A methionine flanked by glycine and proline marks a loop on the target, a STAS/SEC14 domain-containing protein from Rhodobacterales. The binder modelled against this site is an antibody Fv. Every structure and every effect on binding described here is computed, not measured.

Target sequence: MPCRYTLHPDIGILHCRFSGHLHLDDILGFVDRALRDPGHRDGTNILADARALTRLDIDGPAQRRLSDRLVALERWRGMPRSCAIIAAGEPVWSLVGSIVATTSLESPVVFDRFRNPSGALAFVGLNPRLHSDRFGYLPVP

Starting binder: VH: QVQLVQSGAEVKKPGASVKVSCKAFGYNFLRDVIHWVRQAPGQGLEWVGWILPIKGFTRYAQKFQGRVTMTRDTSISTAYMELSRLRSDDTAVYYCARQSIFTKEGLDSWGQGTMVTVSS VL: DIQMTQSPSSVSASVGDRVTIACQASQYIYNKLNWYQQRPGKAPQLLIYKASNLRSGVPSRFSGSGSGTDFTLTINSLQPEDFATYYCQQSNSGPWTFGGGTKLEIK

This is the structural model for those sequences.
């Protein structure tokens, strides 16, 4: 499964995992499914782990379409939220940065990208020392 | 220390507008949400809406849609709520309150409140 | 919108008593319920967030419990400074809504 999520409603987290080779339609279909999940409550923060992505095939127009879809879907939510995206390196790192920059112009979601889980967990309101195990991440010393 | 300091009491006539200010201290004003909540004399708390200062996005309770405008001036860390076409049942104390979008720990800091009295 | 029903609307109790205040949501809200204390003439103050987590500096005689639709605030060994009105509030979905309040009066 190249796009998977787990909801953690008790701590207000949507944990997304991306792997392998993704195209725009994979991401759009995933976003639509995650939005419709009844457990995806208003104000749920997003922890997206893209470190297992090997290839992300979205060009400039596709990035714009993705950003427009994310903005349109967010306008119906009642609360702003944070989204942390974990990426290991290029080319995924720069592509995520571009999508974040474009989407941030029009969305109430506060985005950032991280190379490691500990920063990402903090950005979505979690304590890396307490919550890393819940997501299958290595404990922080 | 997080502190929210509001503008002083207002007395208005029906049909007028009021603009209440809320100046923030001791935290990153840009990245946390400011909520507005009102309380009529002897009554409970009523949510009016929120603003996210970094981007200026707002959401209003349906009851106030079309009469309320929330703005901010990021250079002075100040949020504003303007309520137009005032009527006597808008008489209330108006509070601003902060919420972290990261922790979602409720409204953890409140301004002192601004009494708005609407009378003929 | 999610309606929050709070009971009782008022309660009289003596110093040292145990008081329980109930709050019911019209829809499932998980643990996304907050409790506020409002002393006369003051702004509300957050006591408990996410149903059961005491805010730093709140005395341990306060506790919150419940999940889903039914929640309670308990004050053990009531003190004179606990004379206030207490509000529950759901943060599950917008618009955020408050309960009608419970006025706690000290006999």

Binder residues carry the prefix VH or VL, and unprefixed residues belong to the target. Numbering runs sequentially along each chain. Each mutant is made from, and compared with, the template, meaning the best design so far.

Problem: Is VH Q99->Y + VH F102->M likely to make the binder stickier toward the target?

Solution: No, likely unchanged, so the template stays. Both edits lie in CDR-H3. The tyrosine rests against M79, which the glutamine only grazes. The new methionine keeps the backbone hydrogen bond to N45 and the packing on F123, but gives up contact with S82 and the backbone bond to G125. Elsewhere, VH L52 and VH I101 gain packing while VH K104 loses its bond to P80. The gains and losses may cancel.

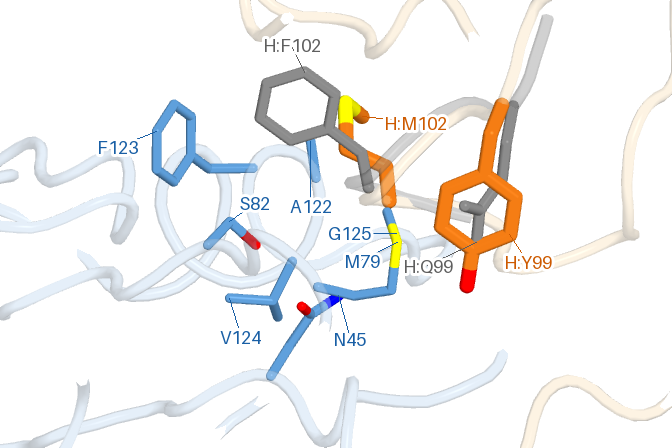
VH F102->M and VH Q99->Y, with old side chains in gray and new ones in orange, beside target residues including N45, M79 and F123 in blue. Throughout, dashed lines are the polar contacts of just the one model drawn; the discussion ignores those that don't recur across predictions.

Problem: Is this binder improved by VH K55->W + VL Y30->E?

Solution: It appears not; predicted binding worsens sharply. In the template, the CDR-H2 lysine hydrogen-bonds to the backbone of S107 and V109, and the CDR-L1 tyrosine lies against P9 and R41. The mutant cannot be placed reliably, so its contacts are unknown. A bulky indole is plausibly a poor substitute for an amine that reaches backbone carbonyls.

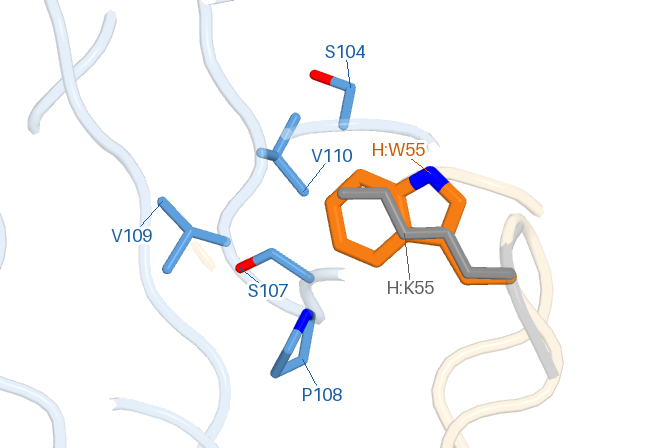
VH K55->W, laid onto the template's pose, near S104, S107, P108 and V109.

Problem: Does VH I101->R + VL Y30->F cost us anything in predicted binding to the target?

Solution: Yes, some binding is expected to be lost. The CDR-H3 isoleucine sits against P80, R81 and V110, while the mutant's position is uncertain. Arginine would bring charge to a largely nonpolar patch beside another arginine. That seems more disruptive than removing the tyrosine's hydroxyl, although the edits are not separated.

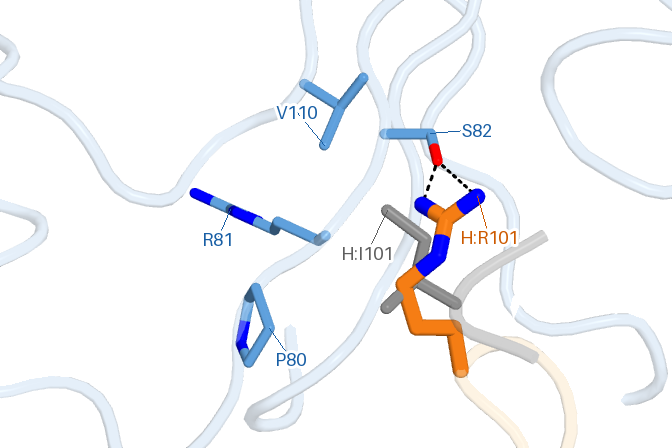
VH I101->R beside P80, R81, S82 and V110.

Problem: Is VH R59->Y + VH I101->S + VH F102->Q likely to make the binder stickier?

Solution: No, likely far less sticky. In the template, the CDR-H2 arginine bonds to the backbone of R75 and R77, while the CDR-H3 pair covers P80, R81, S82, V110 and F123. No dependable arrangement emerges for the mutant. Making both hydrophobic neighbours polar may remove much of that packing.

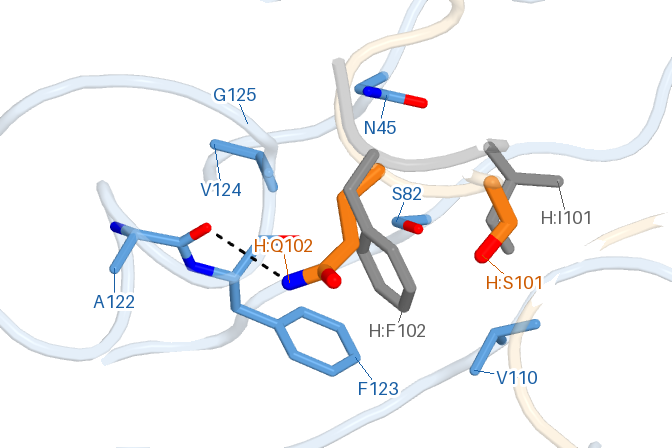
VH F102->Q and VH I101->S near N45, S82, V110 and F123.

Problem: Is this binder improved by VL Y30->A?

Solution: It appears not; predicted binding hardly changes, and the edit is not kept. Alanine loses the ring's contacts with P9 and R41, but VL Y28 now leans on R41 and may compensate. Since the ring seems dispensable, suspicion in the earlier pairs shifts toward VH K55->W and VH I101->R, though alanine cannot speak for every replacement.

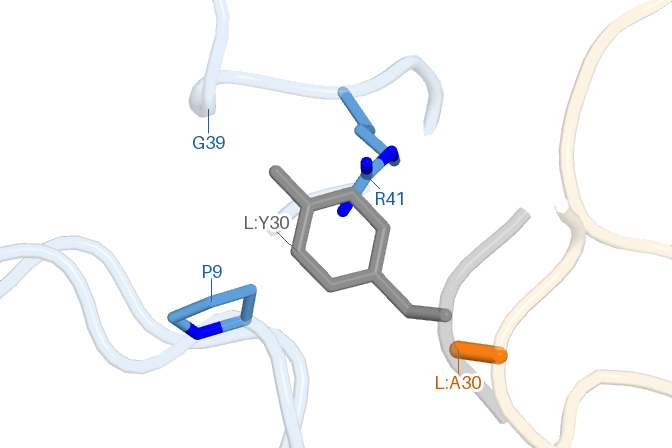
VL Y30->A beside P9, G39 and R41.

Problem: Does VH R59->Y alone cost us anything in predicted binding?

Solution: No cost; modelled binding holds, and the template stays as it is. Tyrosine forfeits the hydrogen bonds to R75 and R77 but still lies against G78. Those bonds appear optional here, which points to the CDR-H3 edits as the likelier trouble in the earlier triple mutant.

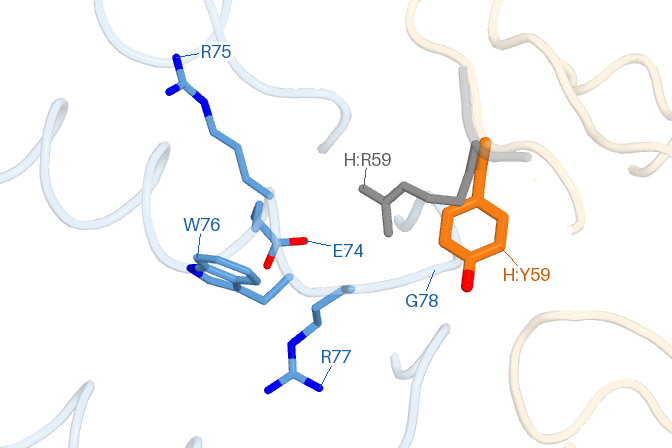
VH R59->Y alongside the target stretch from E74 to G78.

Problem: Is VL G94->L likely to make the binder stickier toward the target?

Solution: Yes, likely stickier, and this mutant becomes the template. The CDR-L3 glycine offers a backbone hydrogen bond to D42, whereas leucine packs against G78 and M79. Extra nonpolar cover for the methionine loop seems to outweigh losing that bond, along with the VH F102 bond to G125 and the VL Y30 contact with P9.

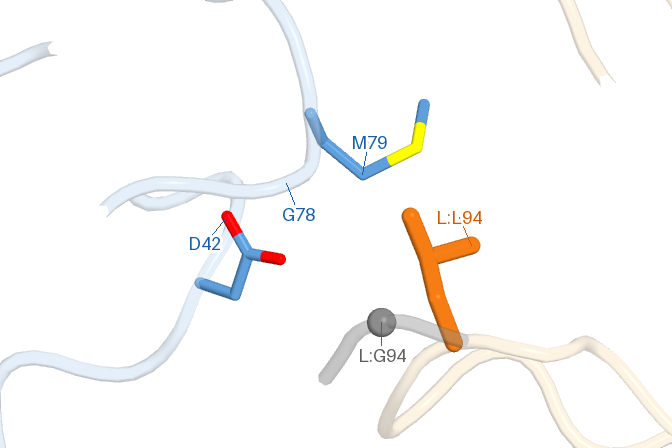
VL G94->L beside D42, G78 and M79.

Problem: Is this binder improved by VH I101->L + VL N92->D?

Solution: It appears so, with a large predicted gain, and both edits are carried forward. Leucine keeps the isoleucine's contacts with P80, R81 and V110. In CDR-L3, the asparagine has no lasting partner, but aspartate forms a salt bridge with R41. VL K32 also settles against R41, and VH H35 against M79. The new charge pair is an attractive explanation, but a better fit of leucine could contribute too.

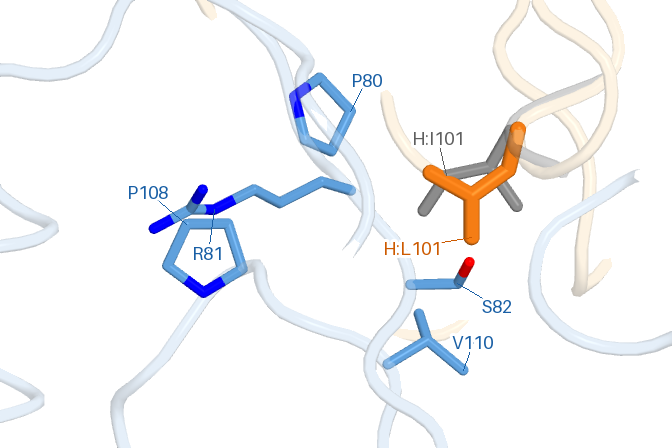
VH I101->L among P80, R81, P108 and V110.

Problem: Does VH K55->L + VH F102->T cost us anything in predicted binding?

Solution: Yes, the computed loss is large. Leucine touches L105 and E106 but cannot reproduce the lysine's hydrogen bonds to the backbone of S104, S107 and V109. Threonine still meets F123 and gains a backbone bond to G125, yet loses the phenylalanine's contacts with S82 and N45. VH K104 also lets go of N45. Both loops seem to give up useful interactions.

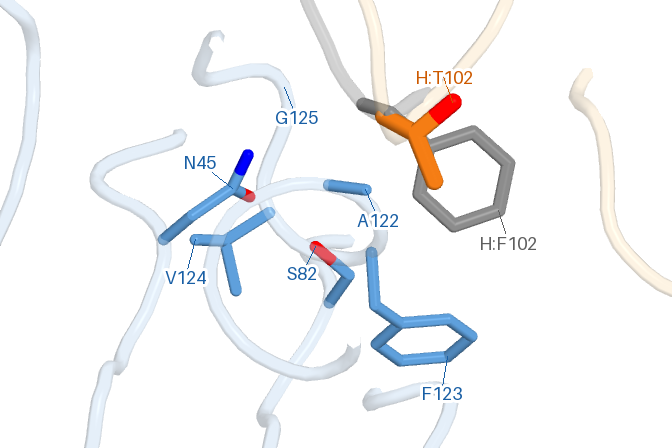
VH F102->T near N45, S82, F123 and G125.

Problem: Is VH F57->R + VL W96->G likely to make the binder stickier?

Solution: No, likely less sticky. The CDR-H2 phenylalanine spans E106, S107 and P108, of which arginine retains only P108. Glycine removes the CDR-L3 tryptophan's contact with M79. VH H35 also parts from M79, and VH L52 from P108. Thinner packing on both target loops probably explains the decline.

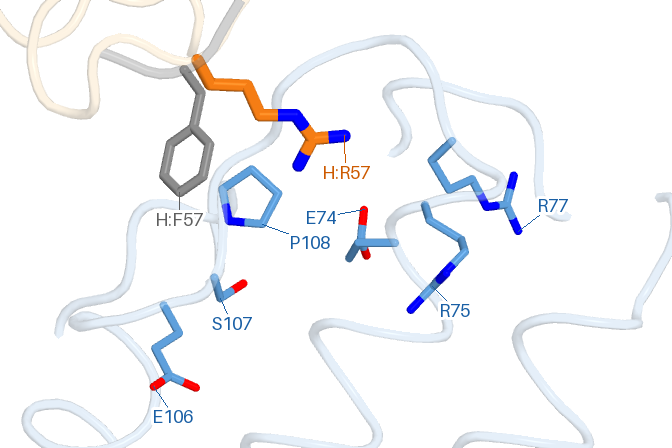
VH F57->R near R75, R77, E106, S107 and P108.

Problem: Is this binder improved by VH F57->K + VH K104->Q?

Solution: It appears not; modelled binding is much worse. The new lysine only brushes E106 and P108, where the ring packs. In CDR-H3, glutamine preserves the hydrogen bonds to G43 and N45 but drops the bond to the P80 backbone. Losing a flat aromatic face, a charged donor, or both could be responsible.

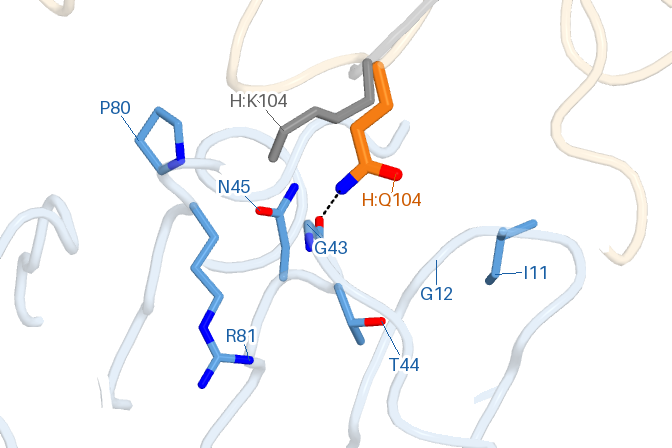
VH K104->Q beside G43, N45 and P80.

Problem: Does VH L52->K + VH R59->G + VL N31->L cost us anything in predicted binding?

Solution: Yes, much of it is expected to go. The edits replace a CDR-H2 leucine lying on P108, the arginine bonded to R75 and R77, and a CDR-L1 asparagine bonded to the D10 backbone. The mutant has no trustworthy placement. Putting a charge against proline while removing hydrogen-bond donors could be costly, but the blame cannot be divided.

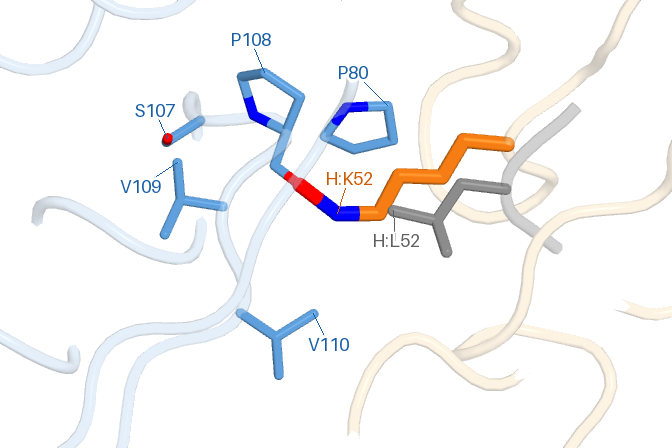
VH L52->K near P80, P108 and V110.

Problem: Is VL K32->E likely to make the binder stickier toward the target?

Solution: No, likely far less sticky. This CDR-L1 lysine packs against R41 despite their shared positive charge. Glutamate looks complementary on paper, yet it makes no stable contact with the target. The lost packing may matter, as may having another acid near VL D92, but the contacts alone do not account for so large a drop.

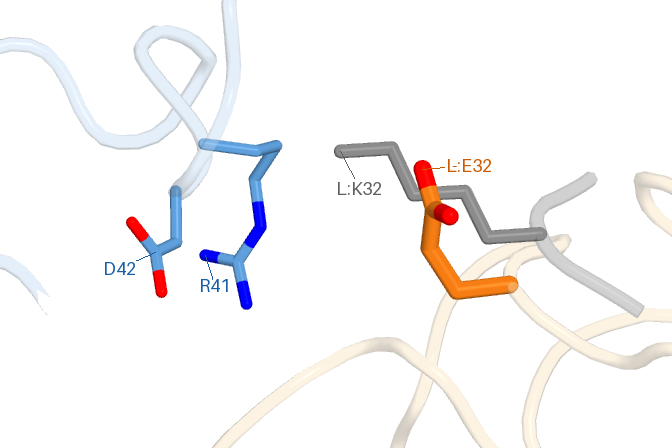
VL K32->E beside R41 and D42.

Problem: Is this binder improved by VH K55->T + VH L101->Q?

Solution: It appears not; predicted binding falls steeply. The mutant's complex is too uncertain to read. Threonine is probably too short to reach the backbone of S104, S107 and V109 as lysine does, and glutamine would put a polar amide where leucine meets P80, R81 and V110.

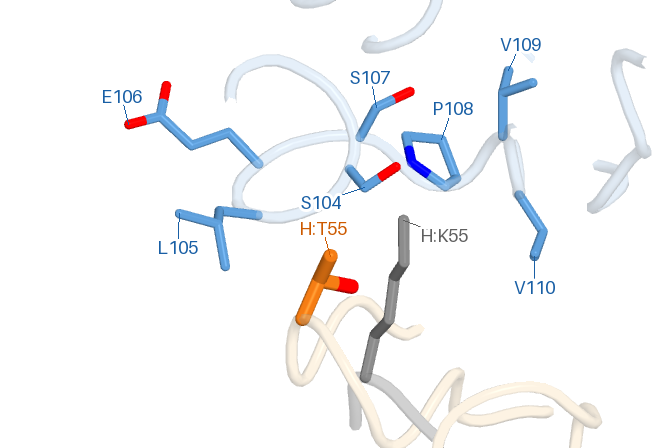
VH K55->T alongside the target stretch from S104 to V110.

Problem: Does VH R59->Y + VL L94->Y cost us anything in predicted binding?

Solution: Yes, the modelled loss is heavy. VH Y59 trades the bonds to R75 and R77 for contact with G78, while VL Y94 meets G78 and M79 as leucine does. VH H35 loses its packing on M79, and VL K32 on R41. VH R59->Y is neutral on the starting template, so the larger VL side chain, or crowding of both rings at G78, may be the cause.

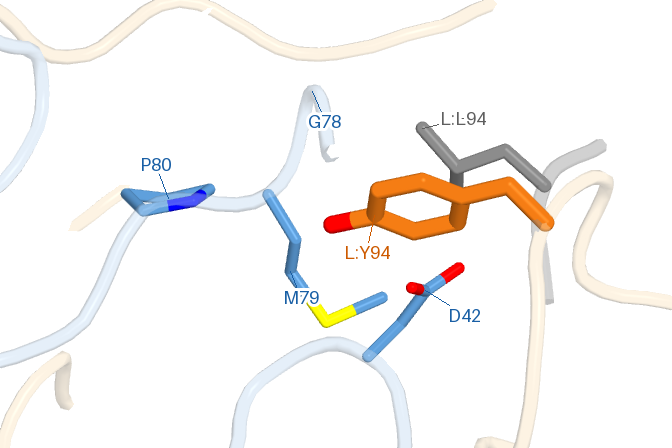
VL L94->Y beside D42, G78, M79 and P80.

Problem: Is VH R31->N + VH S100->N + VL S93->K likely to make the binder stickier?

Solution: Yes, likely stickier, and all three edits enter the template. The CDR-H1 arginine only skims V110 and F123, and its replacement has no persistent contact. The edited CDR-H3 and CDR-L3 positions have none before or after. Direct contacts do not explain this gain.

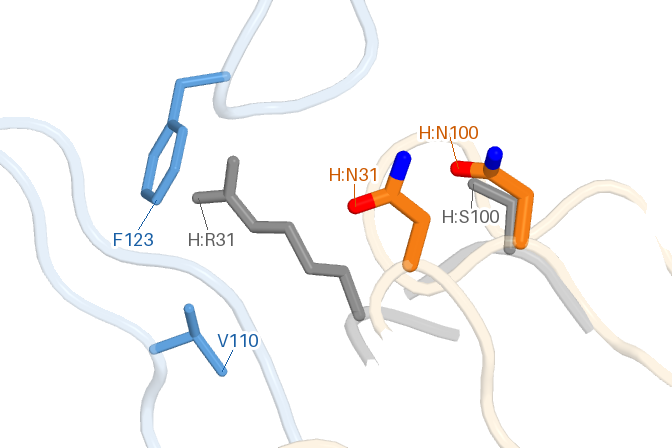
VH R31->N and VH S100->N with V110 and F123.

Problem: Is this binder improved by VH F57->Y + VH R59->I + VH L101->M?

Solution: It appears not; computed binding worsens. Tyrosine keeps P108 but loses E106 and S107. Isoleucine cannot bond to R75 or R77 and scarcely reaches G78. Methionine keeps the leucine's contact with V110 but shifts from P80 to R81 and S82. Several modest changes in fit may add up.

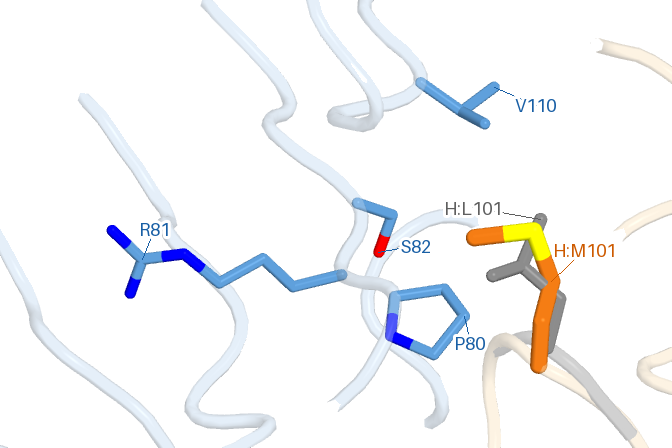
VH L101->M beside P80, R81, S82 and V110.

The best design overall is the starting binder with VH R31->N + VH S100->N + VH I101->L + VL N92->D + VL S93->K + VL G94->L. It is predicted to bind far better than the start, and its interface is modelled with confidence.

Final binder: VH: QVQLVQSGAEVKKPGASVKVSCKAFGYNFLNDVIHWVRQAPGQGLEWVGWILPIKGFTRYAQKFQGRVTMTRDTSISTAYMELSRLRSDDTAVYYCARQNLFTKEGLDSWGQGTMVTVSS VL: DIQMTQSPSSVSASVGDRVTIACQASQYIYNKLNWYQQRPGKAPQLLIYKASNLRSGVPSRFSGSGSGTDFTLTINSLQPEDFATYYCQQSDKLPWTFGGGTKLEIK

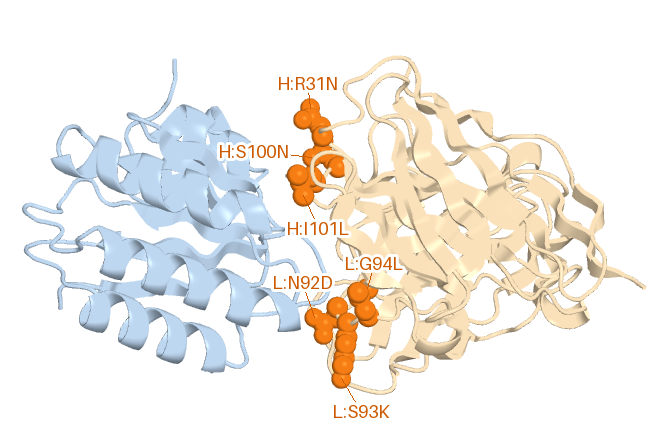
The whole final complex, with the target in pale blue, the binder in pale orange and the side chains that differ from the start as orange spheres.

Against this target, the predictions favor close packing around G78, M79 and P80. VH V33, VH H35, VH W50 and VL W96 supply it, and leucine at VL 94 improves on glycine. Nearby, they favor a branched hydrophobic residue at VH 101 for P80 and V110, and a large nonpolar one at VH 102 for F123. VH L52 and VH F57 cover the loop around P108.

Around this core, the favored designs keep lysine at VH 55 and VH 104 to donate hydrogen bonds to the target backbone, with VL N31 doing likewise at D10. They meet R41 with aspartate at VL 92 and lysine at VL 32. VL 30 accepts alanine and VH 59 accepts tyrosine, at least in the starting binder.

The predictions disfavor glutamate at VL 32. On the less direct evidence of combined edits, they also disfavor polar side chains at VH 101 and VH 102, positive charges at VH 52 and VH 57, replacing VH K55, stripping away VL W96, and placing tyrosines at both VH 59 and VL 94.